Client: The target is a HIT domain-containing protein from Methanobacteriales: MIILAPDQRNLGTCVVALKRDEKELSRLKDEEWADFSQLVKKLESAMRKAFNSTHFNWGCLMNSAYQEDPPCPHLHWHFIPRYKNPVEFNGKIFDDPCFGKSTMYNRDPPIKLSSNFKTEIKKHILKYLKLKSGRDDKST

The starting nanobody is: QLQLVESGGGLVQAGGSLRLSCTASGSDAYMGWFRQGPGKEREFVANIFPSDMGQYYADSVKGRFTISRDNAKNTLYLQMNSLKSEDTAVYYCAAASIDGYMKYVWGKGTRVTVSS

A model of the two together, with the target as the first chain:
Amino acid sequence: MIILAPDQRNLGTCVVALKRDEKELSRLKDEEWADFSQLVKKLESAMRKAFNSTHFNWGCLMNSAYQEDPPCPHLHWHFIPRYKNPVEFNGKIFDDPCFGKSTMYNRDPPIKLSSNFKTEIKKHILKYLKLKSGRDDKST
Amino acid sequence: QLQLVESGGGLVQAGGSLRLSCTASGSDAYMGWFRQGPGKEREFVANIFPSDMGQYYADSVKGRFTISRDNAKNTLYLQMNSLKSEDTAVYYCAAASIDGYMKYVWGKGTRVTVSS
């Protein structure tokens, strides 16, 4: 399951969540690893085509769940497209002022977009996720 | 900012039915139900993904429980049929907080007691 992140300072930032209830990356099933491999290929390709992304950061970061006792993590990945050059989408310019460095050094305020704007981002990404099948009416 | 309020718990005879409700404010997030039985750890019951991307059930409730969501009302439902004494628990509504990057936000819980 792919969810657009609330903060869009890096355009197209997503959370990829496992549908099955699982807490640990090491417990991922072999078929789920294979599915993730295919997702990575499609998602990176779609972002390059949709937004001219330069490269991508991936992280399985579960820290927030461990602020609670007992913790109840749900397995997910952060996906952060990186941009050498600014990109314009839907009348707004997005850039990556920390390009070449970790996004943790970005001191700009979060970019929270309207529901309509986020819907347009999702539609644009989905256009390029569906290019090869044309009939993928059952998937994320 | 996300708030979850459960209702619909109670005392029911074995073989009976209950429908749990959970009202969410300000979320389109992935949602589900967990439960905690007496002396047990909290366990997964069912979840539902946005945009008709499907549902998943714990093996112990498959075929008896149905999860659904009314997006217009921001309400999550759990229809529980053919209840067993083993289903006695506090039932928690949960949502993955988008702002917390899949950190669960929990309701206060609603108690279900199944008597034989």

Consultant: All structures and binding effects here are computed rather than measured, so read them as predictions.

Client: What does Y104V do to affinity for the target?

Consultant: It reduces predicted affinity. The binder's Tyr104 rests against the target's Cys72 and His74 and hydrogen-bonds to that histidine. Valine has neither the ring nor the hydroxyl, which may explain the loss, though the variant cannot be placed reliably. The starting design remains the parent.

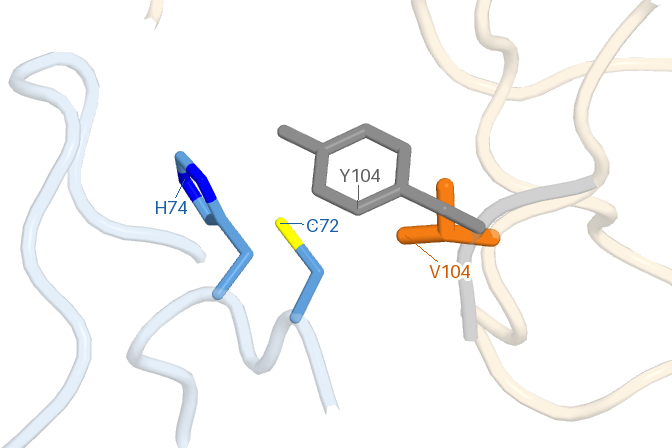
Y104V laid onto the parent's pose, with the old side chain gray, the new one orange, and target Cys72 and His74 blue. Dashes in these pictures mark polar contacts in a single prediction; some don't hold up in repeat predictions, and the text doesn't count them.

Client: Explain briefly how F49W changes binding.

Consultant: It greatly boosts predicted binding and becomes the parent. Tryptophan keeps phenylalanine's contacts with target Met1 and Lys19, reaches Ala17, and hydrogen-bonds to the Lys19 backbone. The larger ring and its NH donor apparently outweigh a lost contact between binder Met102 and target Val15.

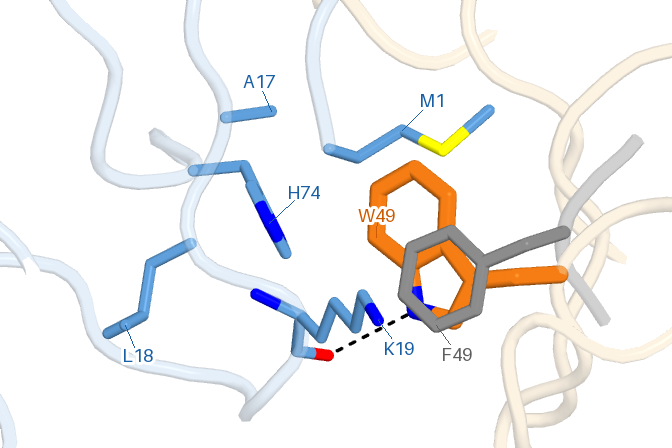
F49W with target Met1, Ala17, Leu18, Lys19 and His74.

Client: Identify the impact of W49Y+I98V on binding strength.

Consultant: Computed binding strength falls sharply, so the parent stays. Tyr49 keeps the bond to target Lys19 but loses Ala17. Val98 meets target Ile3, Ala5, Pro6 and Val15, where isoleucine only grazes Pro6. Elsewhere, binder backbone hydrogen bonds to target Lys19 and Ser64 disappear. Neither mutation can be blamed alone.

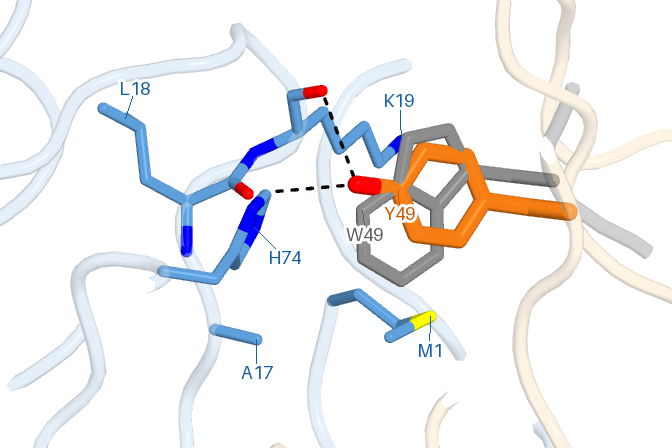
W49Y with target Met1, Ala17, Leu18, Lys19 and His74.

Client: What's M53G likely to do to binding?

Consultant: Enhance it, by prediction, and it carries forward. Met53 touches target Met1 and Lys19, and its backbone hydrogen-bonds to that lysine. Glycine makes no lasting contact, but binder Asp52 gains a salt bridge to Lys19. A smaller, more flexible neighbor may let the charges meet.

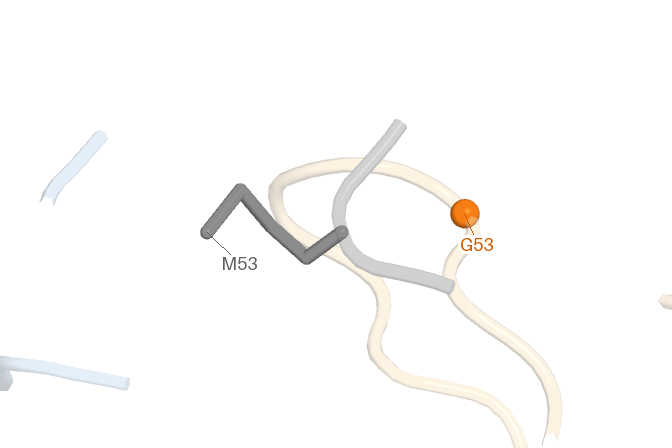
M53G, with the earlier binder laid onto the new pose.

Client: Would you keep D99E+M102E or drop it?

Consultant: Drop it; modeled binding suffers. Asp99 only brushes target Pro6, whereas Glu99 packs there and pairs with Lys118. Glu102 trades methionine's contacts with target Ala17, His74 and His76 for a hydrogen bond to Ser64, and binder Tyr101 changes partners. Replacing hydrophobic packing with a charge may be costly, but this pair cannot separate the two effects.

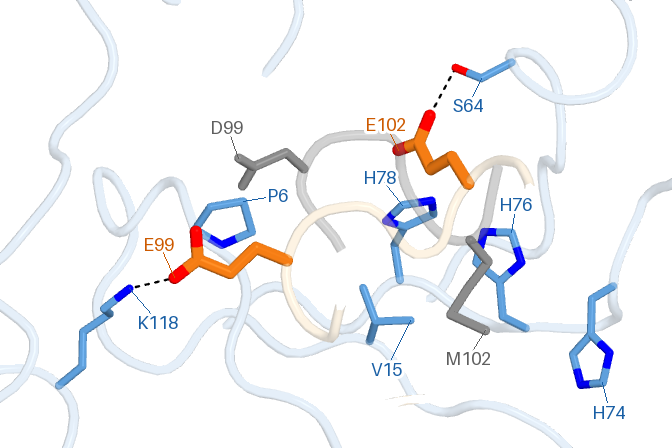
D99E+M102E with target residues including Pro6, Ser64, His74, His76 and Lys118.

Client: Evaluate D99E alone against the parent.

Consultant: It is predicted to roughly match the parent, which stays. Either acid merely skims target Pro6, and the Lys118 salt bridge is absent. Binder Asp52 also comes near the like-charged target Asp137. This points to M102E as the likelier cause of the pair's loss.

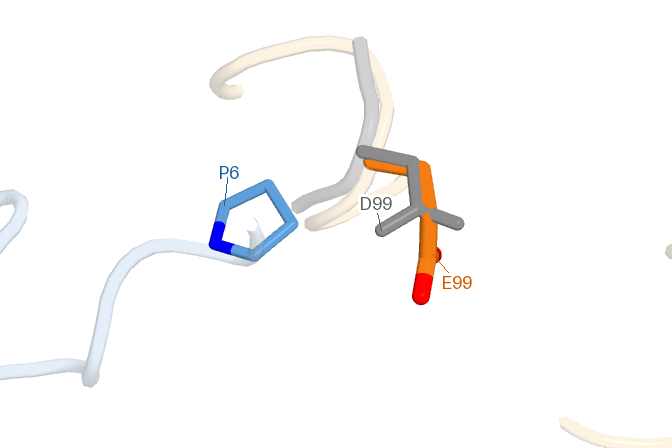
D99E beside target Pro6.

Client: What does G54D do to affinity?

Consultant: It leaves predicted affinity about the same, so the parent is unchanged. Glycine has no stable contact, while aspartate lies against target Lys19 and forms a salt bridge. The attraction may only just repay the cost of stripping water from both charges.

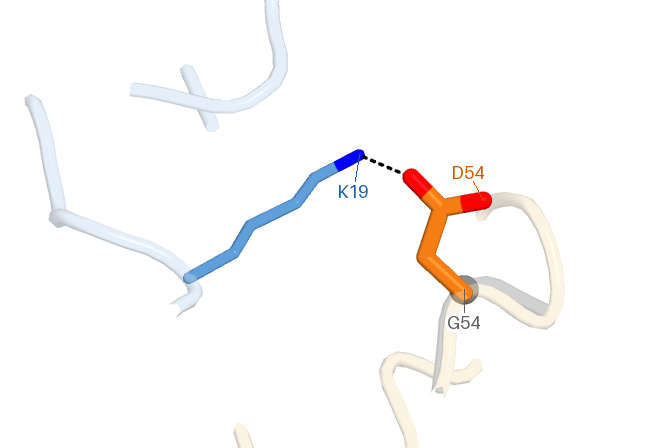
G54D beside target Lys19.

Client: How does N47F change binding?

Consultant: It severely erodes predicted binding, so Asn47 stays. Asparagine hydrogen-bonds to the target's Lys19 backbone, while phenylalanine leans on Asp21 instead. A bulky nonpolar ring beside an acid seems a poor exchange for that bond.

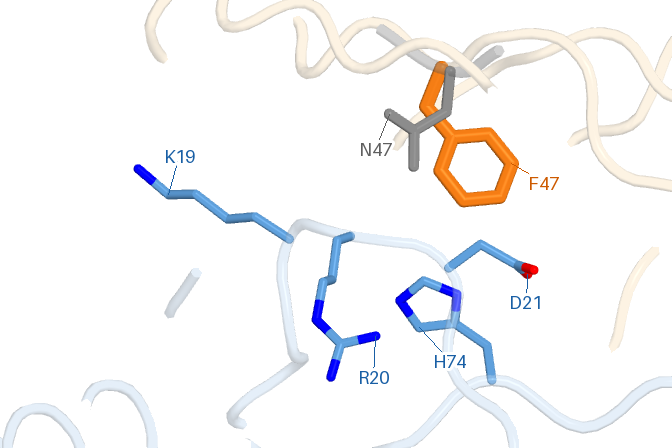
N47F with target Lys19, Arg20, Asp21 and His74.

Client: What impact does A29L+G54D have on binding strength?

Consultant: Expected binding strength increases, and both mutations enter the parent. Neither original residue holds a steady contact. Leu29 now reaches Ile3 on a target strand, and Asp54 pairs with Lys19. Binder Ile98 gains target Val15, while binder Tyr101 loses its backbone bond to target His76. Since G54D alone changes little, leucine's hydrophobic contact probably drives the gain, though the two could cooperate.

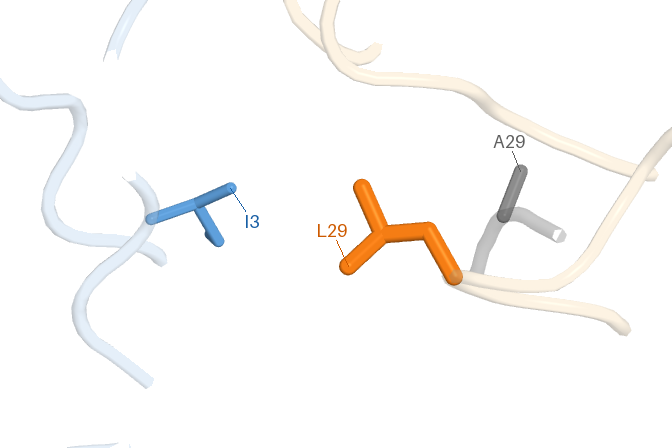
A29L beside target Ile3.

Client: What's Y56F likely to do?

Consultant: Likely nothing to predicted binding, so Tyr56 remains. Both rings lie against the target's Lys19 and Arg20, suggesting that the hydroxyl adds little on this loop.

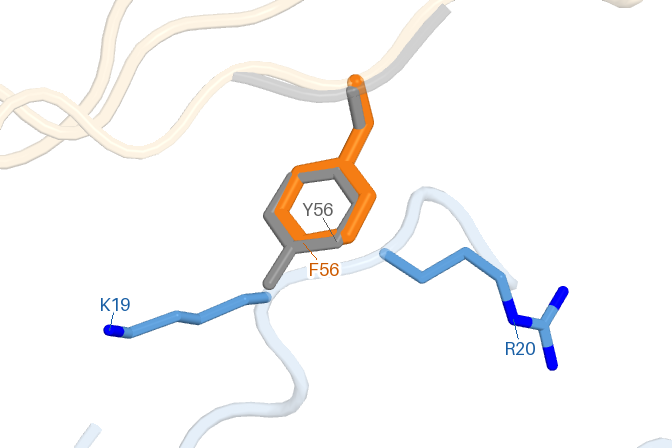
Y56F with target Lys19 and Arg20.

Client: Is Y104R one to keep or drop?

Consultant: Drop it; predicted binding weakens. Arginine still touches target Cys72, forms a salt bridge with Asp21, and hydrogen-bonds to the Cys72 and Pro73 backbones. However, tyrosine's packing and hydrogen bond with His74 vanish, and binder Lys103 loses target Ser64. The new polar links apparently cannot replace a ring against the histidine.

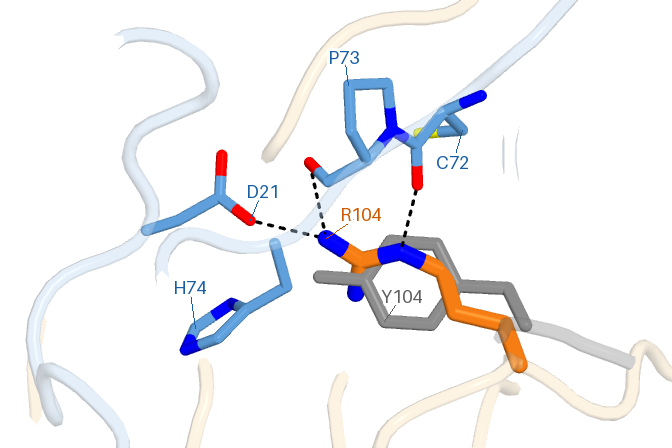
Y104R with target Asp21, Cys72, Pro73 and His74.

Client: How does M102S compare with the parent?

Consultant: It is predicted to underperform by a wide margin, so Met102 stays. Methionine nestles against target Ala17, His74 and His76, whereas serine scarcely reaches Ala65, Cys72 and those histidines. Binder Ile98 also loses target Val15. Serine is uncharged, so losing the long hydrophobic side chain seems costly even without adding a charge.

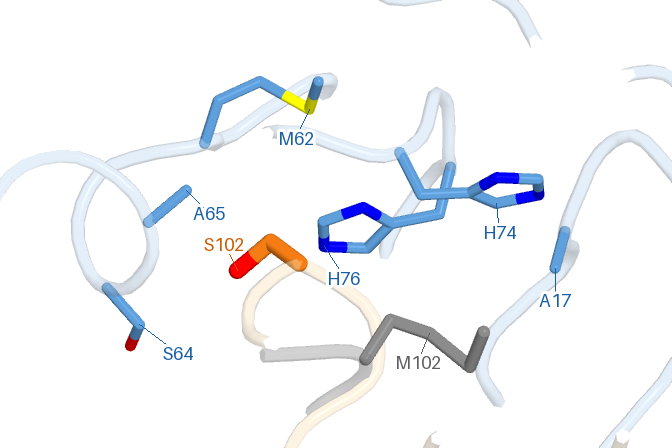
M102S with target residues including Ala17, Ala65, His74 and His76.

Client: What happens to affinity with Y101L+M102D?

Consultant: Computed affinity drops steeply, and the parent stands. Tyr101 contacts target Pro6, Val15 and His78, while leucine meets only His76. Asp102 leaves methionine's partners to hydrogen-bond with target Ser64 and Ala65. The binder shifts, losing Leu29's contact with target Ile3 and Lys103's bond to target Gln67. This fits a need for hydrophobic packing at 102, but either mutation could contribute.

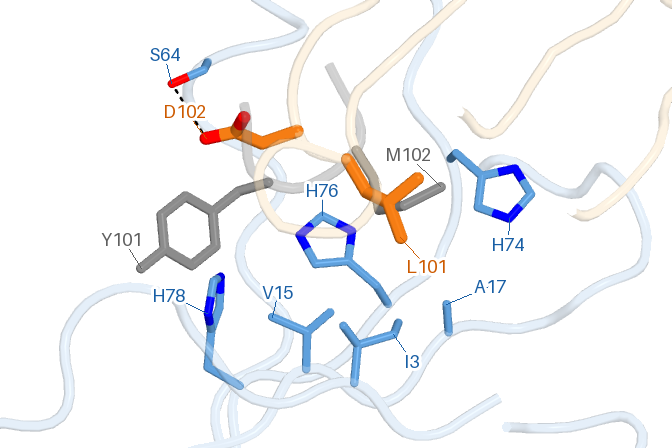
Y101L+M102D with target residues including Val15, Ala17, Ser64, His76 and His78.

Client: Explain how L29T+Y56R changes binding.

Consultant: It erodes modeled binding, so neither is kept. Thr29 still touches target Ile3, and Arg56 still lies along Lys19 and Arg20, so the contacts don't explain the loss. Threonine's smaller nonpolar surface or arginine's charge beside two basic residues might be responsible.

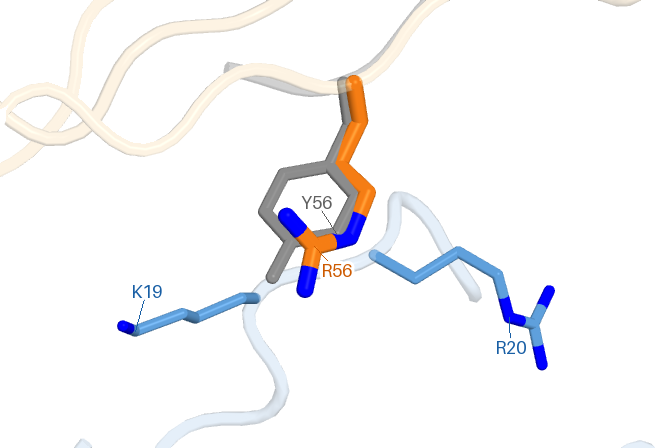
Y56R with target Lys19 and Arg20.

Client: Identify the effect of N47L on binding strength.

Consultant: Predicted strength decreases greatly, and Asn47 is retained. The variant's pose is too uncertain to read contacts from. Leucine is close to asparagine in size, but its side chain cannot hydrogen-bond to the target's Lys19 backbone. Together with N47F, this suggests that the polar amide is what matters.

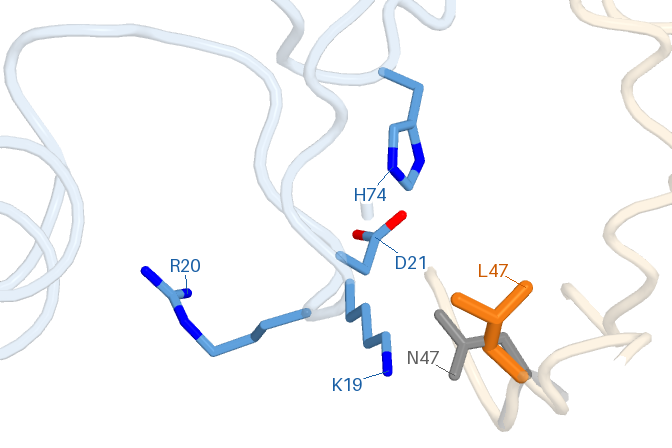
N47L laid onto the parent's pose, with target Lys19, Arg20, Asp21 and His74.

Client: What's the likely effect of I98L?

Consultant: It is expected to diminish binding, so Ile98 stays. Isoleucine touches both Ile3 and Val15 on the target's strands, while leucine keeps only Ile3. These side chains are isomers, so the position of the branch probably decides the fit.

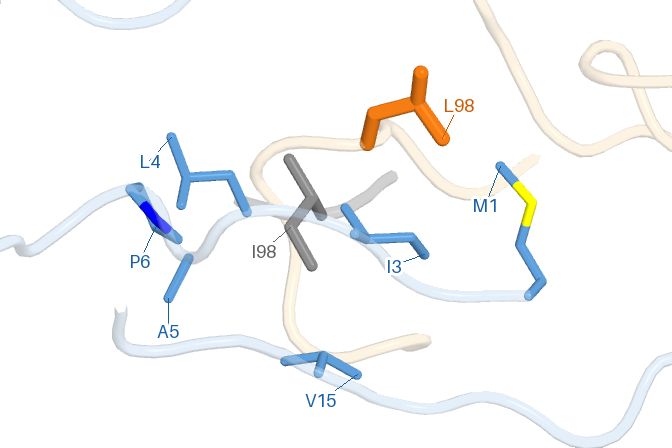
I98L with target residues including Ile3, Ala5, Pro6 and Val15.

Client: Would you keep or drop D54R?

Consultant: Drop it; predicted binding suffers badly. Aspartate's salt bridge to target Lys19 is gone, and arginine finds no lasting partner. Glycine also lacks that bridge yet roughly matches aspartate in the earlier comparison, so the harm more plausibly comes from a bulky positive group near the lysine.

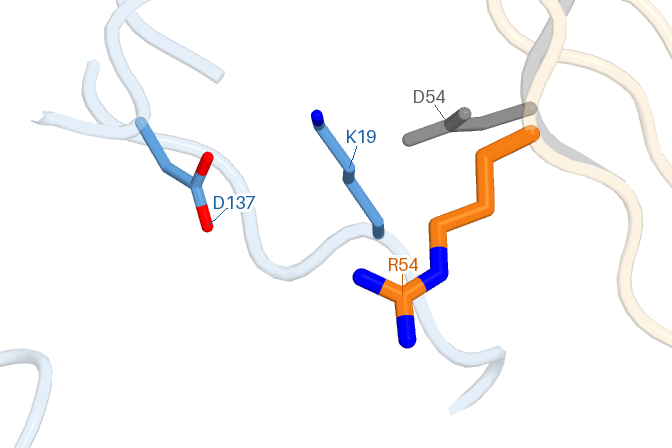
D54R with target Lys19 and Asp137.

Client: Evaluate Y101W against the parent.

Consultant: It is predicted to underperform, so Tyr101 remains. Tryptophan keeps target His78 but gives up Pro6 and Val15. Binder Ile98 picks up Pro6, while binder Met102 loses target Ala17. The larger ring may disturb the packing around it.

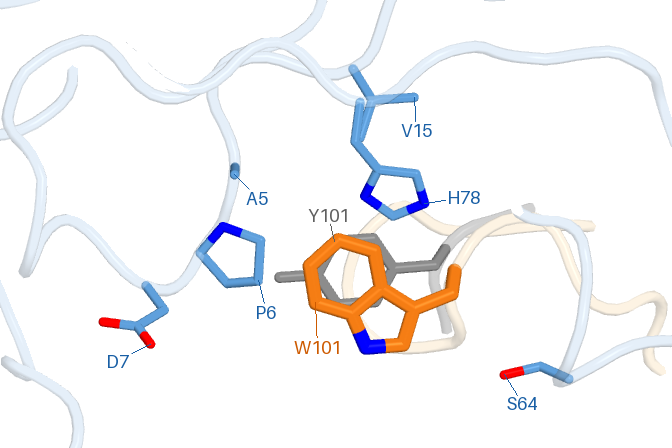
Y101W with target residues including Pro6, Val15 and His78.

Client: Which design comes out best overall?

Consultant: The one carrying A29L+F49W+M53G+G54D, which has a confidently modeled interface and is predicted to bind far better than the start: QLQLVESGGGLVQAGGSLRLSCTASGSDLYMGWFRQGPGKEREFVANIWPSDGDQYYADSVKGRFTISRDNAKNTLYLQMNSLKSEDTAVYYCAAASIDGYMKYVWGKGTRVTVSS

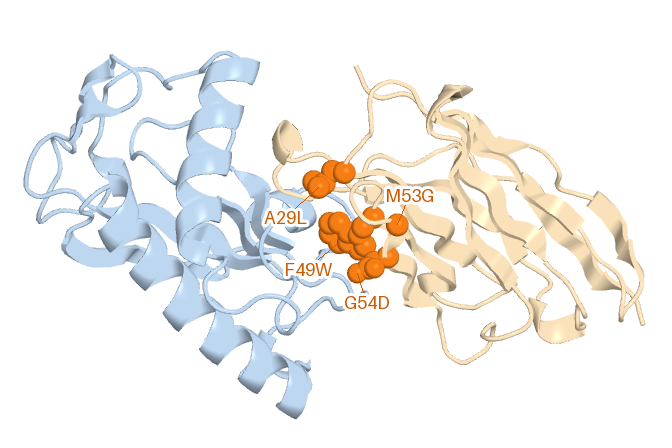
The final complex, with the target pale blue, the binder pale orange, and side chains that differ from the start as orange spheres.

Client: What does this target want from a binder?

Consultant: Around the target's Lys19, the predictions favor hydrogen bonds to its backbone from binder Asn47 and Trp49, with acidic residues nearby. Binder Gly53 seems to let Asp52 pair with that lysine, while Asp54 is compatible but adds little alone. Tyrosine and phenylalanine serve about equally at binder position 56.

Across the target's strands and histidines, they favor closely fitted hydrophobic and aromatic side chains. That means binder Leu29 on target Ile3, Ile98 on Ile3 and Val15, Tyr101 on Pro6, Val15 and His78, Met102 on Ala17, His74 and His76, and Tyr104 on Cys72 and His74. Binder Tyr30, Phe34, Phe44, Lys103 and Trp106 also make contact, but no variant tests them.

In the binder, the predictions argue against nonpolar replacements at 47, arginine at 54, small polar or acidic residues at 102, and valine or arginine at 104. Even the conservative I98L and Y101W cost predicted binding, and a new salt bridge does not guarantee a gain.